# Nanobody substitutions against CutA

The target is the divalent-cation tolerance protein CutA from Alphaproteobacteria.

Target sequence: MIHVSTTCPDLDSARMLACTALQARLAASANITPGIRSLFHWRGTIEEQEEVGLTLKTRAAHRQSLMELIEEEHPCDLPVIIWEEVGAGSDAEAWVSEETGGD

Starting nanobody, numbered sequentially along the chain: QVQLVETGGGLVQPGGSLRLSCAASGFTFSKHYMGWARQVPGKGLEWVSYIANRGVAVYQDSVKGRFTISRDNAKSTVYLQMNSLKPEDTAVYYCATVTFSESGTLLLLSWGQGTQVTVSS

Predicted starting complex, target first:
């Protein structure tokens, strides 16, 4: 399976993206993590803001479609969206496959 | 004050097509998910399709491939193109603003008066 991750400016935008991905069966689950302190380089300074983390679990075959959904509907102009391959137990792999349109 | 006005319903034979329109006013249309729900005679209200702010669309399985939702943010209008209509599609169709509860349940926040779609020989 894969994780697809991004950060959102607030809980509502994270929930809207998560629920849309789940309803489309492009993800099996979503983890939403409030209270993220983000520090980043911007125009020669280190800026700080509060964000909400969003991580979606899905099958590798849905990676492009899920990233496209997030890019299209993300509230930020230049969102950072990453993905990683992860190992999981056979029951978890089967569950992710089943919820995302596999048999 | 939020207003949603559905048009385009009517009587059609099985296999036919209809295009529903929904004119919206009283809110910032481009910042809201929009959707269609239907009231089938003798059944509860069920969602049909919704469309995110910039056009990502999601469909109930029973209509996938036959119905197409779209939106025009400049005209504050959402559409439902209904093809290959079946008698079980007979319902009052409502345009709505949609959101998700904290438990992930799709919720209809505001909705119009509805438009009747009848699919019959």
């Amino acid at each position: 399976m894969i994780h697809v991750s991004t950060t959102c400016p607030d809980l509502d935008s994270a929930r809207m993206l998560a629920c849309t991905a789940l309803q489309a069966r492009l993800a099996a689950s979503a983890n939403i993590t409030p209270g993220i302190r983000s520090l980043f380089h911007w125009r020669g300074t280190i800026e700080e803001q509060e964000e909400v983390g969003l991580t979606l679990k899905t099958r590798a075959a849905h990676r492009q479609s899920l990233m496209e959904l997030i890019e299209e509907e993300h509230p930020c102009d230049l969102p950072v969206i990453i993905w990683e391959e992860v190992g999981a137990g056979s029951d978890a792999e089967a569950w992710v496959s089943e919820e995302t349109g596999g048999d | 004050q939020v207003q949603l006005v559905e048009t385009g319903g009517g009587l059609v034979q099985p296999g036919g097509s209809l295009r529903l329109s929904c004119a919206a006013s009283g809110f910032t249309f481009s910042k809201h998910y929009m959707g269609w729900a239907r009231q089938v005679p003798g059944k509860g209200l069920e969602w049909v399709s919704y469309i995110a702010n910039r056009g990502v669309a999601v469909y109930q399985d029973s209509v996938k491939g036959r119905f197409t939702i779209s939106r025009d943010n400049a005209k504050s209008t959402v559409y439902l193109q209904m093809n290959s209509l079946k008698p079980e599609d007979t319902a009052v169709y409502y345009c709505a603003t949609v959101t998700f509860s904290e438990s992930g349940t799709l919720l209809l926040l505001s909705w119009g008066q509805g438009t009747q779609v009848t699919v019959s020989s």

Every structure and binding effect described here was predicted by computation, not measured.

## Trial 1: T99E

Replacing Thr99 in the binder's CDR3 with glutamate was predicted to boost binding. Threonine had only grazed the target's Met16, and glutamate did the same, so the contacts did not explain the gain. This variant became the current lead.

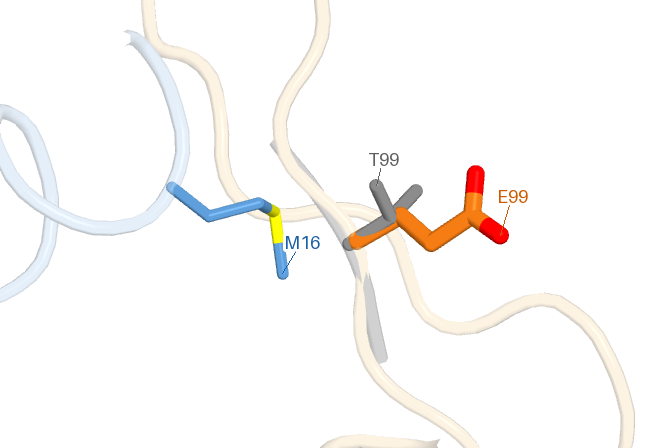
T99E beside the target's Met16, with the old side chain in gray, the new one in orange and target residues in blue. Here and below, any dashes link polar atoms that lie close in one sampled model; the text counts only contacts that most of the models share.

## Trial 2: Y33M

With methionine in place of Tyr33 in CDR1, computed binding went down sharply. The tyrosine had rested against Met16 on a target helix, whereas the variant could not be placed on CutA with confidence. Methionine is hydrophobic too, but its flexible chain may be a poor replacement for a rigid, flat ring. Tyr33 stayed.

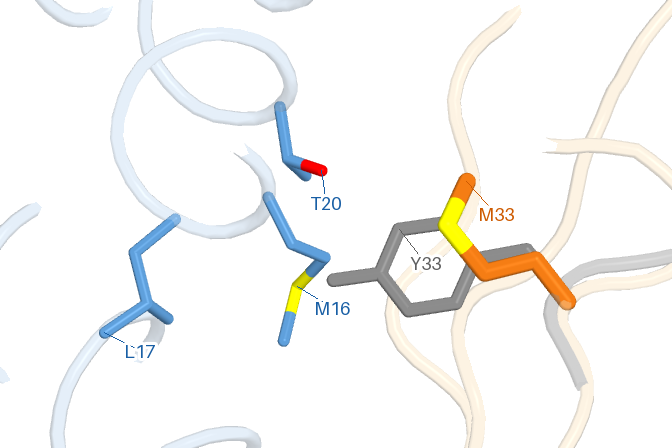
Y33M with the target's Met16, Leu17 and Thr20.

## Trial 3: Y50S

Changing Tyr50 in CDR2 to serine made the modelled interaction much weaker. Tyr50 had packed against the target's Thr20, and without it no reliable binding geometry emerged. Serine keeps a hydroxyl but offers almost no nonpolar surface, which this position may have needed. The substitution was dropped.

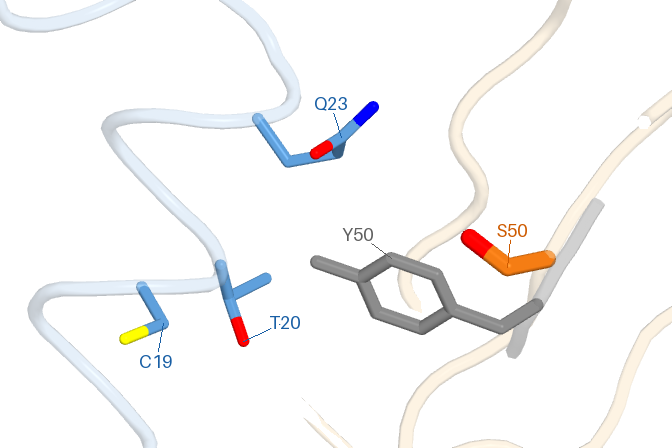
Y50S with the target's Cys19, Thr20 and Gln23.

## Trial 4: A52L

Leucine in place of Ala52 in CDR2 left predicted affinity about the same. Alanine had touched the target's Glu73, and the longer leucine reached Met16 and Thr20 as well. However, the binder's Glu99 now lay close to the target's Asp12. Repulsion between these negative charges may have offset the added packing, and the current lead kept its alanine.

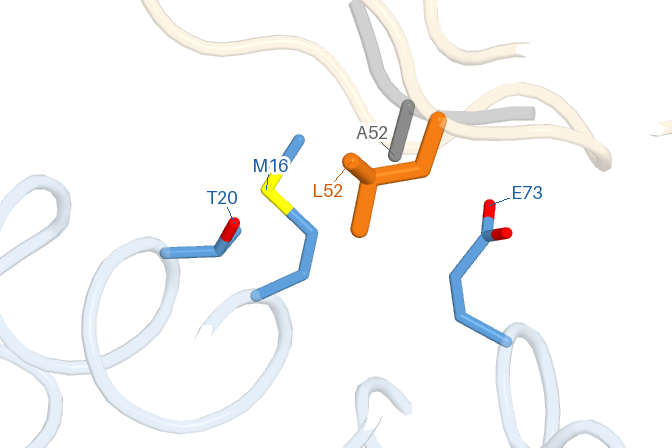
A52L with the target's Met16, Thr20 and Glu73.

## Trial 5: V56F

The design ranked far better when Val56 in CDR2 became phenylalanine. Valine had packed against the target's Leu69, Glu72 and Glu73. Phenylalanine gave up Glu72 but kept the others and extended to Thr20, Ala24 and Leu26, while its backbone still hydrogen-bonded to Glu73.

These target residues form a largely nonpolar patch spanning two helical stretches and a loop. The ring probably covered surface that valine was too short to reach, shielding it from water. V56F joined T99E in the current lead.

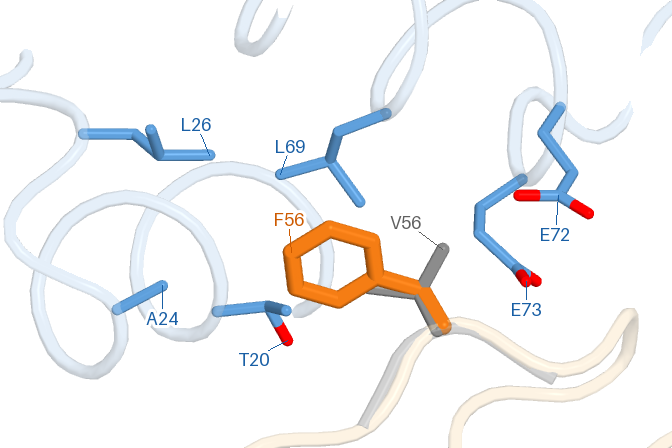
V56F with the target's Thr20, Ala24, Leu26, Leu69, Glu72 and Glu73.

## Trial 6: F56G and S101Q

Glycine at position 56 in CDR2, combined with glutamine at position 101 in CDR3, was predicted to diminish binding greatly. In the current lead, Phe56 covered the nonpolar patch and the backbone of Ser101 hydrogen-bonded to the target's Arg15. The variant had no dependable modelled position on the target. Losing the whole ring was a plausible cause, although the effect of S101Q could not be separated from it. Neither substitution was kept.

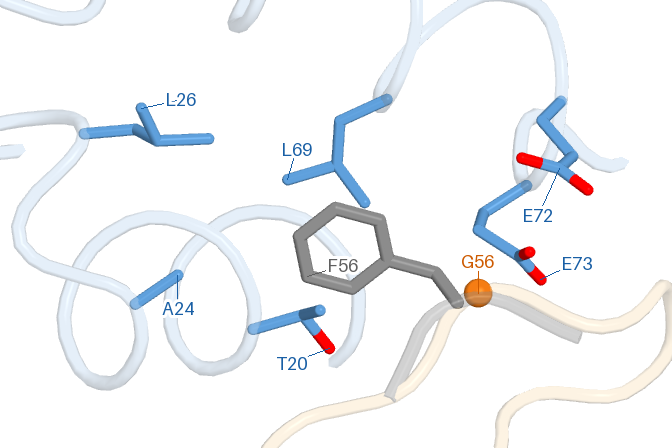
F56G with the target's Thr20, Ala24, Leu26, Leu69, Glu72 and Glu73.

## Trial 7: N53Y and F100Y

Predicted affinity was higher with tyrosines replacing both Asn53 in CDR2 and Phe100 in CDR3. Position 53 kept its backbone hydrogen bond to the target's Glu73, an interaction that needs no particular side chain. Tyr100 lay against the target's Arg15, Met16 and Cys19, as phenylalanine had, but no longer touched Gln23.

The target's Thr20 also changed partners: it lost its hydrogen bond and packing with the binder's Tyr50 and gained a hydrogen bond with Tyr33. That rearrangement may have contributed, but neither substitution could be credited alone. Both were carried into the current lead.

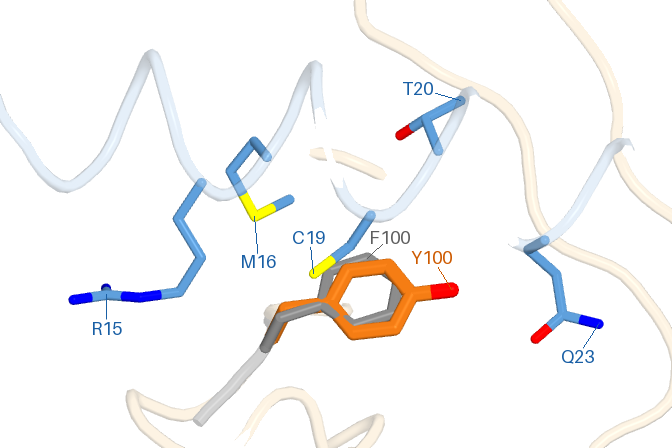
F100Y with the target's Arg15, Met16, Cys19, Thr20 and Gln23.

## Trial 8: Y50H and Y100H

When histidines replaced Tyr50 in CDR2 and Tyr100 in CDR3, computed binding went down steeply. Tyr50 had been resting on the target's Gln23, and Tyr100 on Arg15, Met16 and Cys19. No trustworthy complex was predicted for the variant. Histidine's smaller, more polar ring may have suited the surface around Met16 and Cys19 poorly, though either substitution could have caused the loss. Both tyrosines remained.

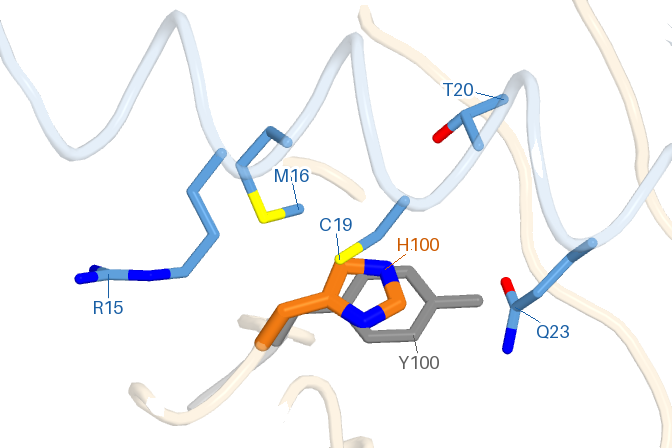
Y100H with the target's Arg15, Met16, Cys19, Thr20 and Gln23.

## Trial 9: F56R

Arginine in place of Phe56 in CDR2 ranked far worse. The ring's packing gave way to a model in which the binder's placement was uncertain. The target's nearby Glu72 and Glu73 might seem to invite a positive charge, but the phenylalanine also touched Ala24, Leu26 and Leu69. Burying a charged group against those residues would probably be costly. The current lead was unchanged.

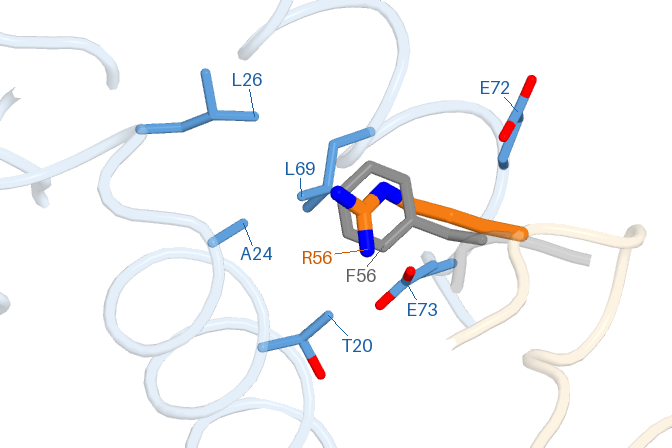
F56R with the target's Thr20, Ala24, Leu26, Leu69, Glu72 and Glu73.

## Trial 10: F56Y

The modelled interaction got weaker when Phe56 became tyrosine. The new ring touched the same target residues, and the backbone hydrogen bond to Glu73 survived, so the contacts alone did not account for the decline. One possibility is that the added hydroxyl lost contact with water without finding a hydrogen-bond partner. Phenylalanine was retained.

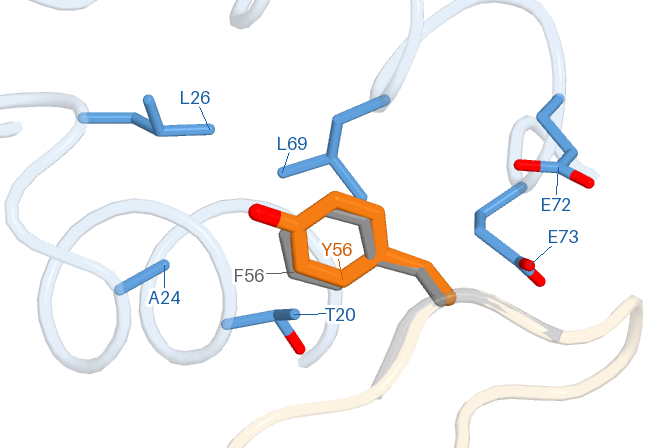
F56Y with the target's Thr20, Ala24, Leu26, Leu69, Glu72 and Glu73.

## Trial 11: Y33L

Putting leucine at position 33 in CDR1 gave a much lower predicted affinity. Tyr33 had both packed on the target's Met16 and hydrogen-bonded to Thr20, while leucine made no consistent contact with CutA.

Other binder residues shifted too. Tyr53 picked up Met16, Val58 reached Ala24, and Tyr100 formed a hydrogen bond to Thr20 while leaving Met16. Framework residue Trp47 lost the target's Gln23, and Glu102 in CDR3 lost Arg15. Such widespread changes suggested that Tyr33 helped set how the whole binder sat. The substitution was discarded.

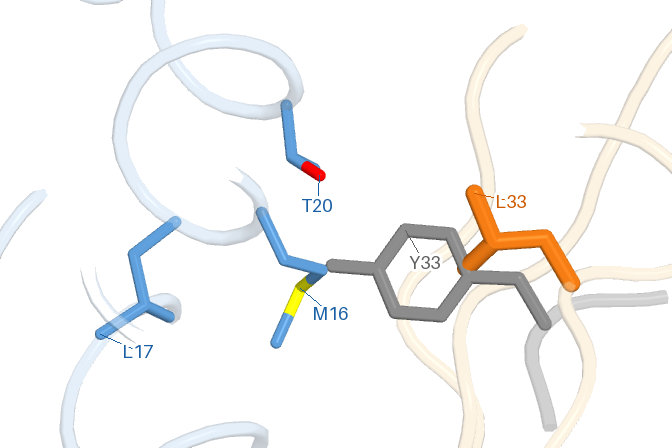
Y33L with the target's Met16, Leu17 and Thr20.

## Trial 12: Y33F

Exchanging Tyr33 for phenylalanine was predicted to diminish binding, though less than leucine had. The ring still lay against the target's Met16, but without a hydroxyl it could not hydrogen-bond to Thr20. This comparison suggested that ring and hydroxyl each contributed. At position 56 a hydroxyl had been unfavorable in the model, whereas here it had a partner. The current lead kept Tyr33.

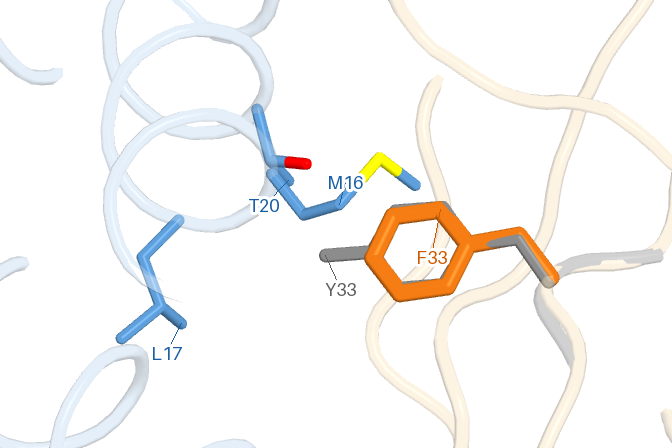
Y33F with the target's Met16, Leu17 and Thr20.

## Trial 13: Y53G and F56W

A CDR2 carrying glycine at position 53 and tryptophan at position 56 ranked far worse. Both original residues had made backbone hydrogen bonds to the target's Glu73, with Phe56 also covering the nonpolar patch. The variant's position on CutA could not be established. Tryptophan may have been too bulky, glycine may have loosened the loop, or both. Neither was adopted.

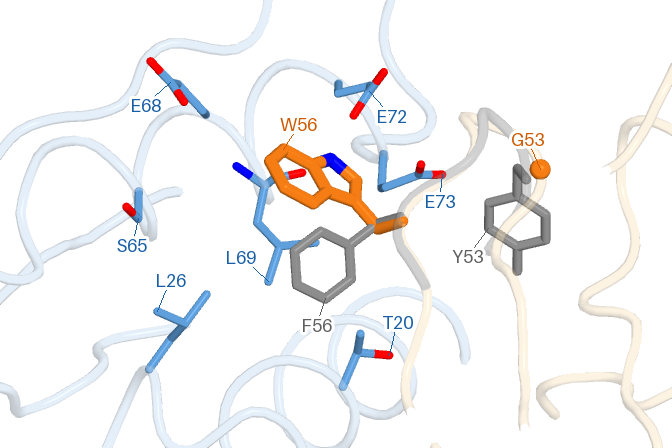
F56W and Y53G, with the variant laid onto the earlier design's pose, beside the target's Thr20, Leu26, Ser65, Glu68, Leu69, Glu72 and Glu73.

## Trial 14: Y50V

Computed binding was essentially unchanged with valine replacing Tyr50 in CDR2. The tyrosine's packing on the target's Gln23 disappeared and valine found no lasting contact, while the binder's Val58 gained one with Ala24.

This contrasted with the large predicted loss for serine. Valine may have preserved enough nonpolar bulk, or position 50 may have mattered less once Tyr33 had taken over the contact with the target's Thr20. The two trials began from different leads, so both readings remained open. Tyr50 stayed.

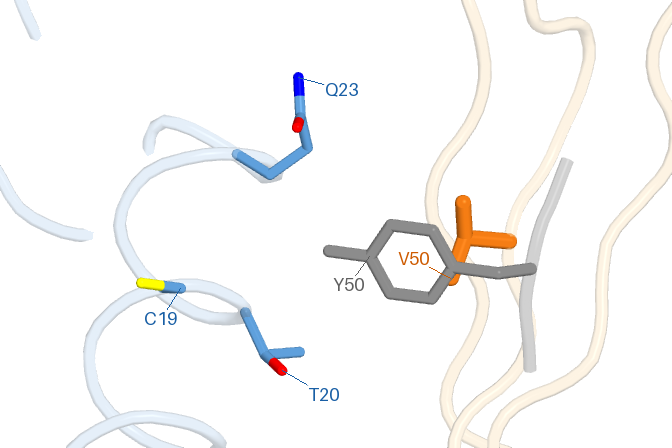
Y50V with the target's Cys19, Thr20 and Gln23.

## Trial 15: Y53K and R54K

Lysines at CDR2 positions 53 and 54 made the modelled interaction weaker. Both backbones still hydrogen-bonded to the target's Glu73. Lys54 packed on Glu72, as arginine had, and also touched Glu73, but it lacked arginine's hydrogen bond to the Glu72 backbone. The bond between the binder's Tyr33 and the target's Thr20 was lost too.

Extra positive charge near the glutamates apparently did not make up for these losses, though the two substitutions could not be judged separately. The current lead stood.

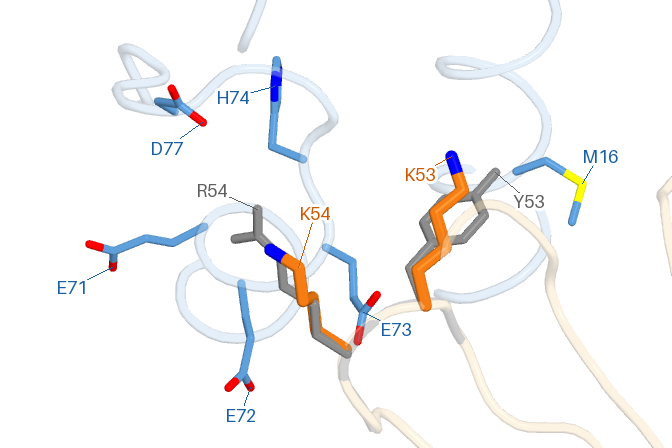
R54K and Y53K with the target's Met16, Glu71, Glu72, Glu73, His74 and Asp77.

## Trial 16: Y33W

With tryptophan in place of Tyr33 in CDR1, predicted affinity was far lower. Where tyrosine had engaged the target's Met16 and Thr20, the variant yielded no convincing bound arrangement. Tryptophan is aromatic and can donate a hydrogen bond, but it is wider and holds its donor in a different place, so it probably could not reproduce tyrosine's fit. It was not carried forward.

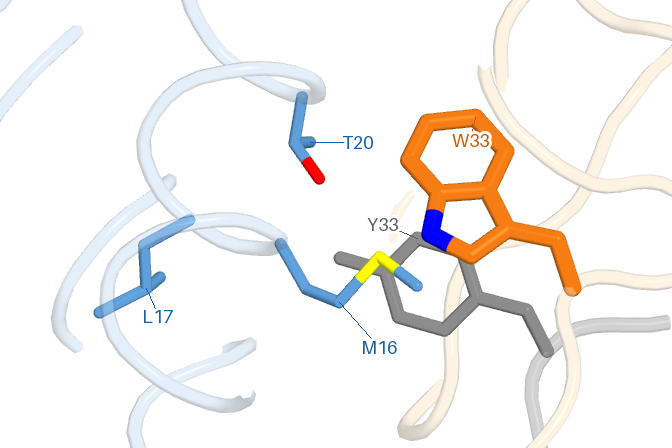
Y33W with the target's Met16, Leu17 and Thr20.

## Trial 17: F56L

Swapping Phe56 in CDR2 for leucine was predicted to diminish binding severely. Phenylalanine had spanned the target's Thr20, Ala24, Leu26, Leu69 and Glu73, but the leucine variant could not be docked with any certainty. Hydrophobicity alone seemed insufficient, with the reach and flatness of the ring likely to matter. Valine had supported a complex in earlier leads, so a ring was not an absolute requirement. Phe56 remained.

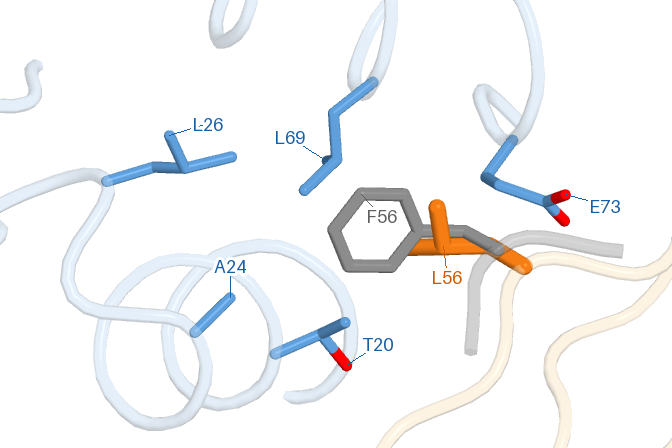
F56L with the target's Thr20, Ala24, Leu26, Leu69 and Glu73.

## Trial 18: A52V

Valine at position 52 in CDR2 sent computed binding far down. Like alanine, it touched the target's Glu73. The binder's Arg54 lost its packing on Glu72, while Tyr33 gained a hydrogen bond to the backbone of the target's Met16. These modest shifts did not readily explain so large a drop. Leucine had been tolerated in an earlier lead, so valine's branching next to the backbone was a likelier problem than its size. Ala52 was kept.

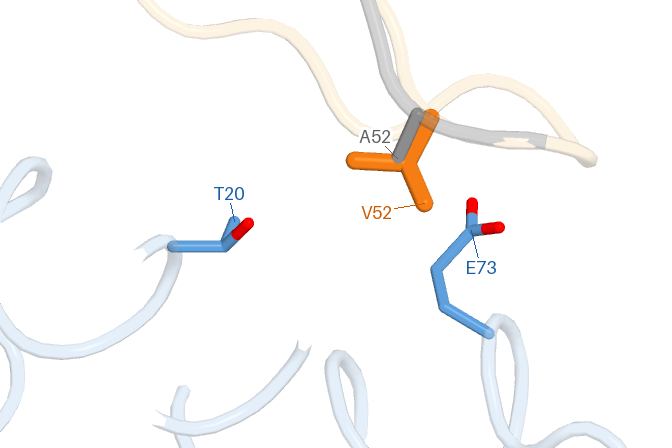
A52V with the target's Thr20 and Glu73.

## The final design

The best design overall came from trial 7 and carried N53Y, V56F, T99E and F100Y. It ranked far better than the starting nanobody, and its interface was predicted with confidence.

Final sequence: QVQLVETGGGLVQPGGSLRLSCAASGFTFSKHYMGWARQVPGKGLEWVSYIAYRGFAVYQDSVKGRFTISRDNAKSTVYLQMNSLKPEDTAVYYCATVEYSESGTLLLLSWGQGTQVTVSS

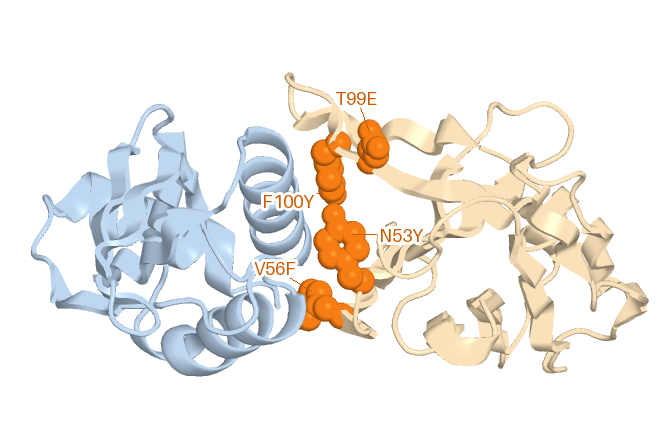
The whole final complex, with the target in pale blue, the binder in pale orange and the side chains that differ from the start as orange spheres.

## What CutA wants from a binder

The predictions favored phenylalanine at binder position 56, covering the target's nonpolar patch around Ala24, Leu26 and Leu69. Valine and tyrosine ranked worse there, and leucine and arginine far worse. At position 33 they favored tyrosine, with its ring on the target's Met16 and its hydroxyl bonded to Thr20. Phenylalanine was a partial replacement, while methionine, leucine and tryptophan were strongly disfavored.

Around these anchors, the backbone of binder residues 53 to 56 hydrogen-bonded to the target's Glu73, and Arg54 engaged Glu72. Tyr100 covered the target's Arg15, Met16 and Cys19, although its advantage over phenylalanine was never isolated. The binder's Trp47, Tyr50 and Val58 met Gln23, and Glu102 met Arg15. Glutamate was preferred to threonine at position 99 for no evident structural reason.

Position 52 accepted alanine or leucine and position 50 tyrosine or valine, each in the lead tested, but the predictions argued against Val52 and Ser50. Overall, they favored closely fitting aromatic rings, hydroxyls with partners and an intact CDR2 backbone contact, and they disfavored adding charge or polarity over the nonpolar patch.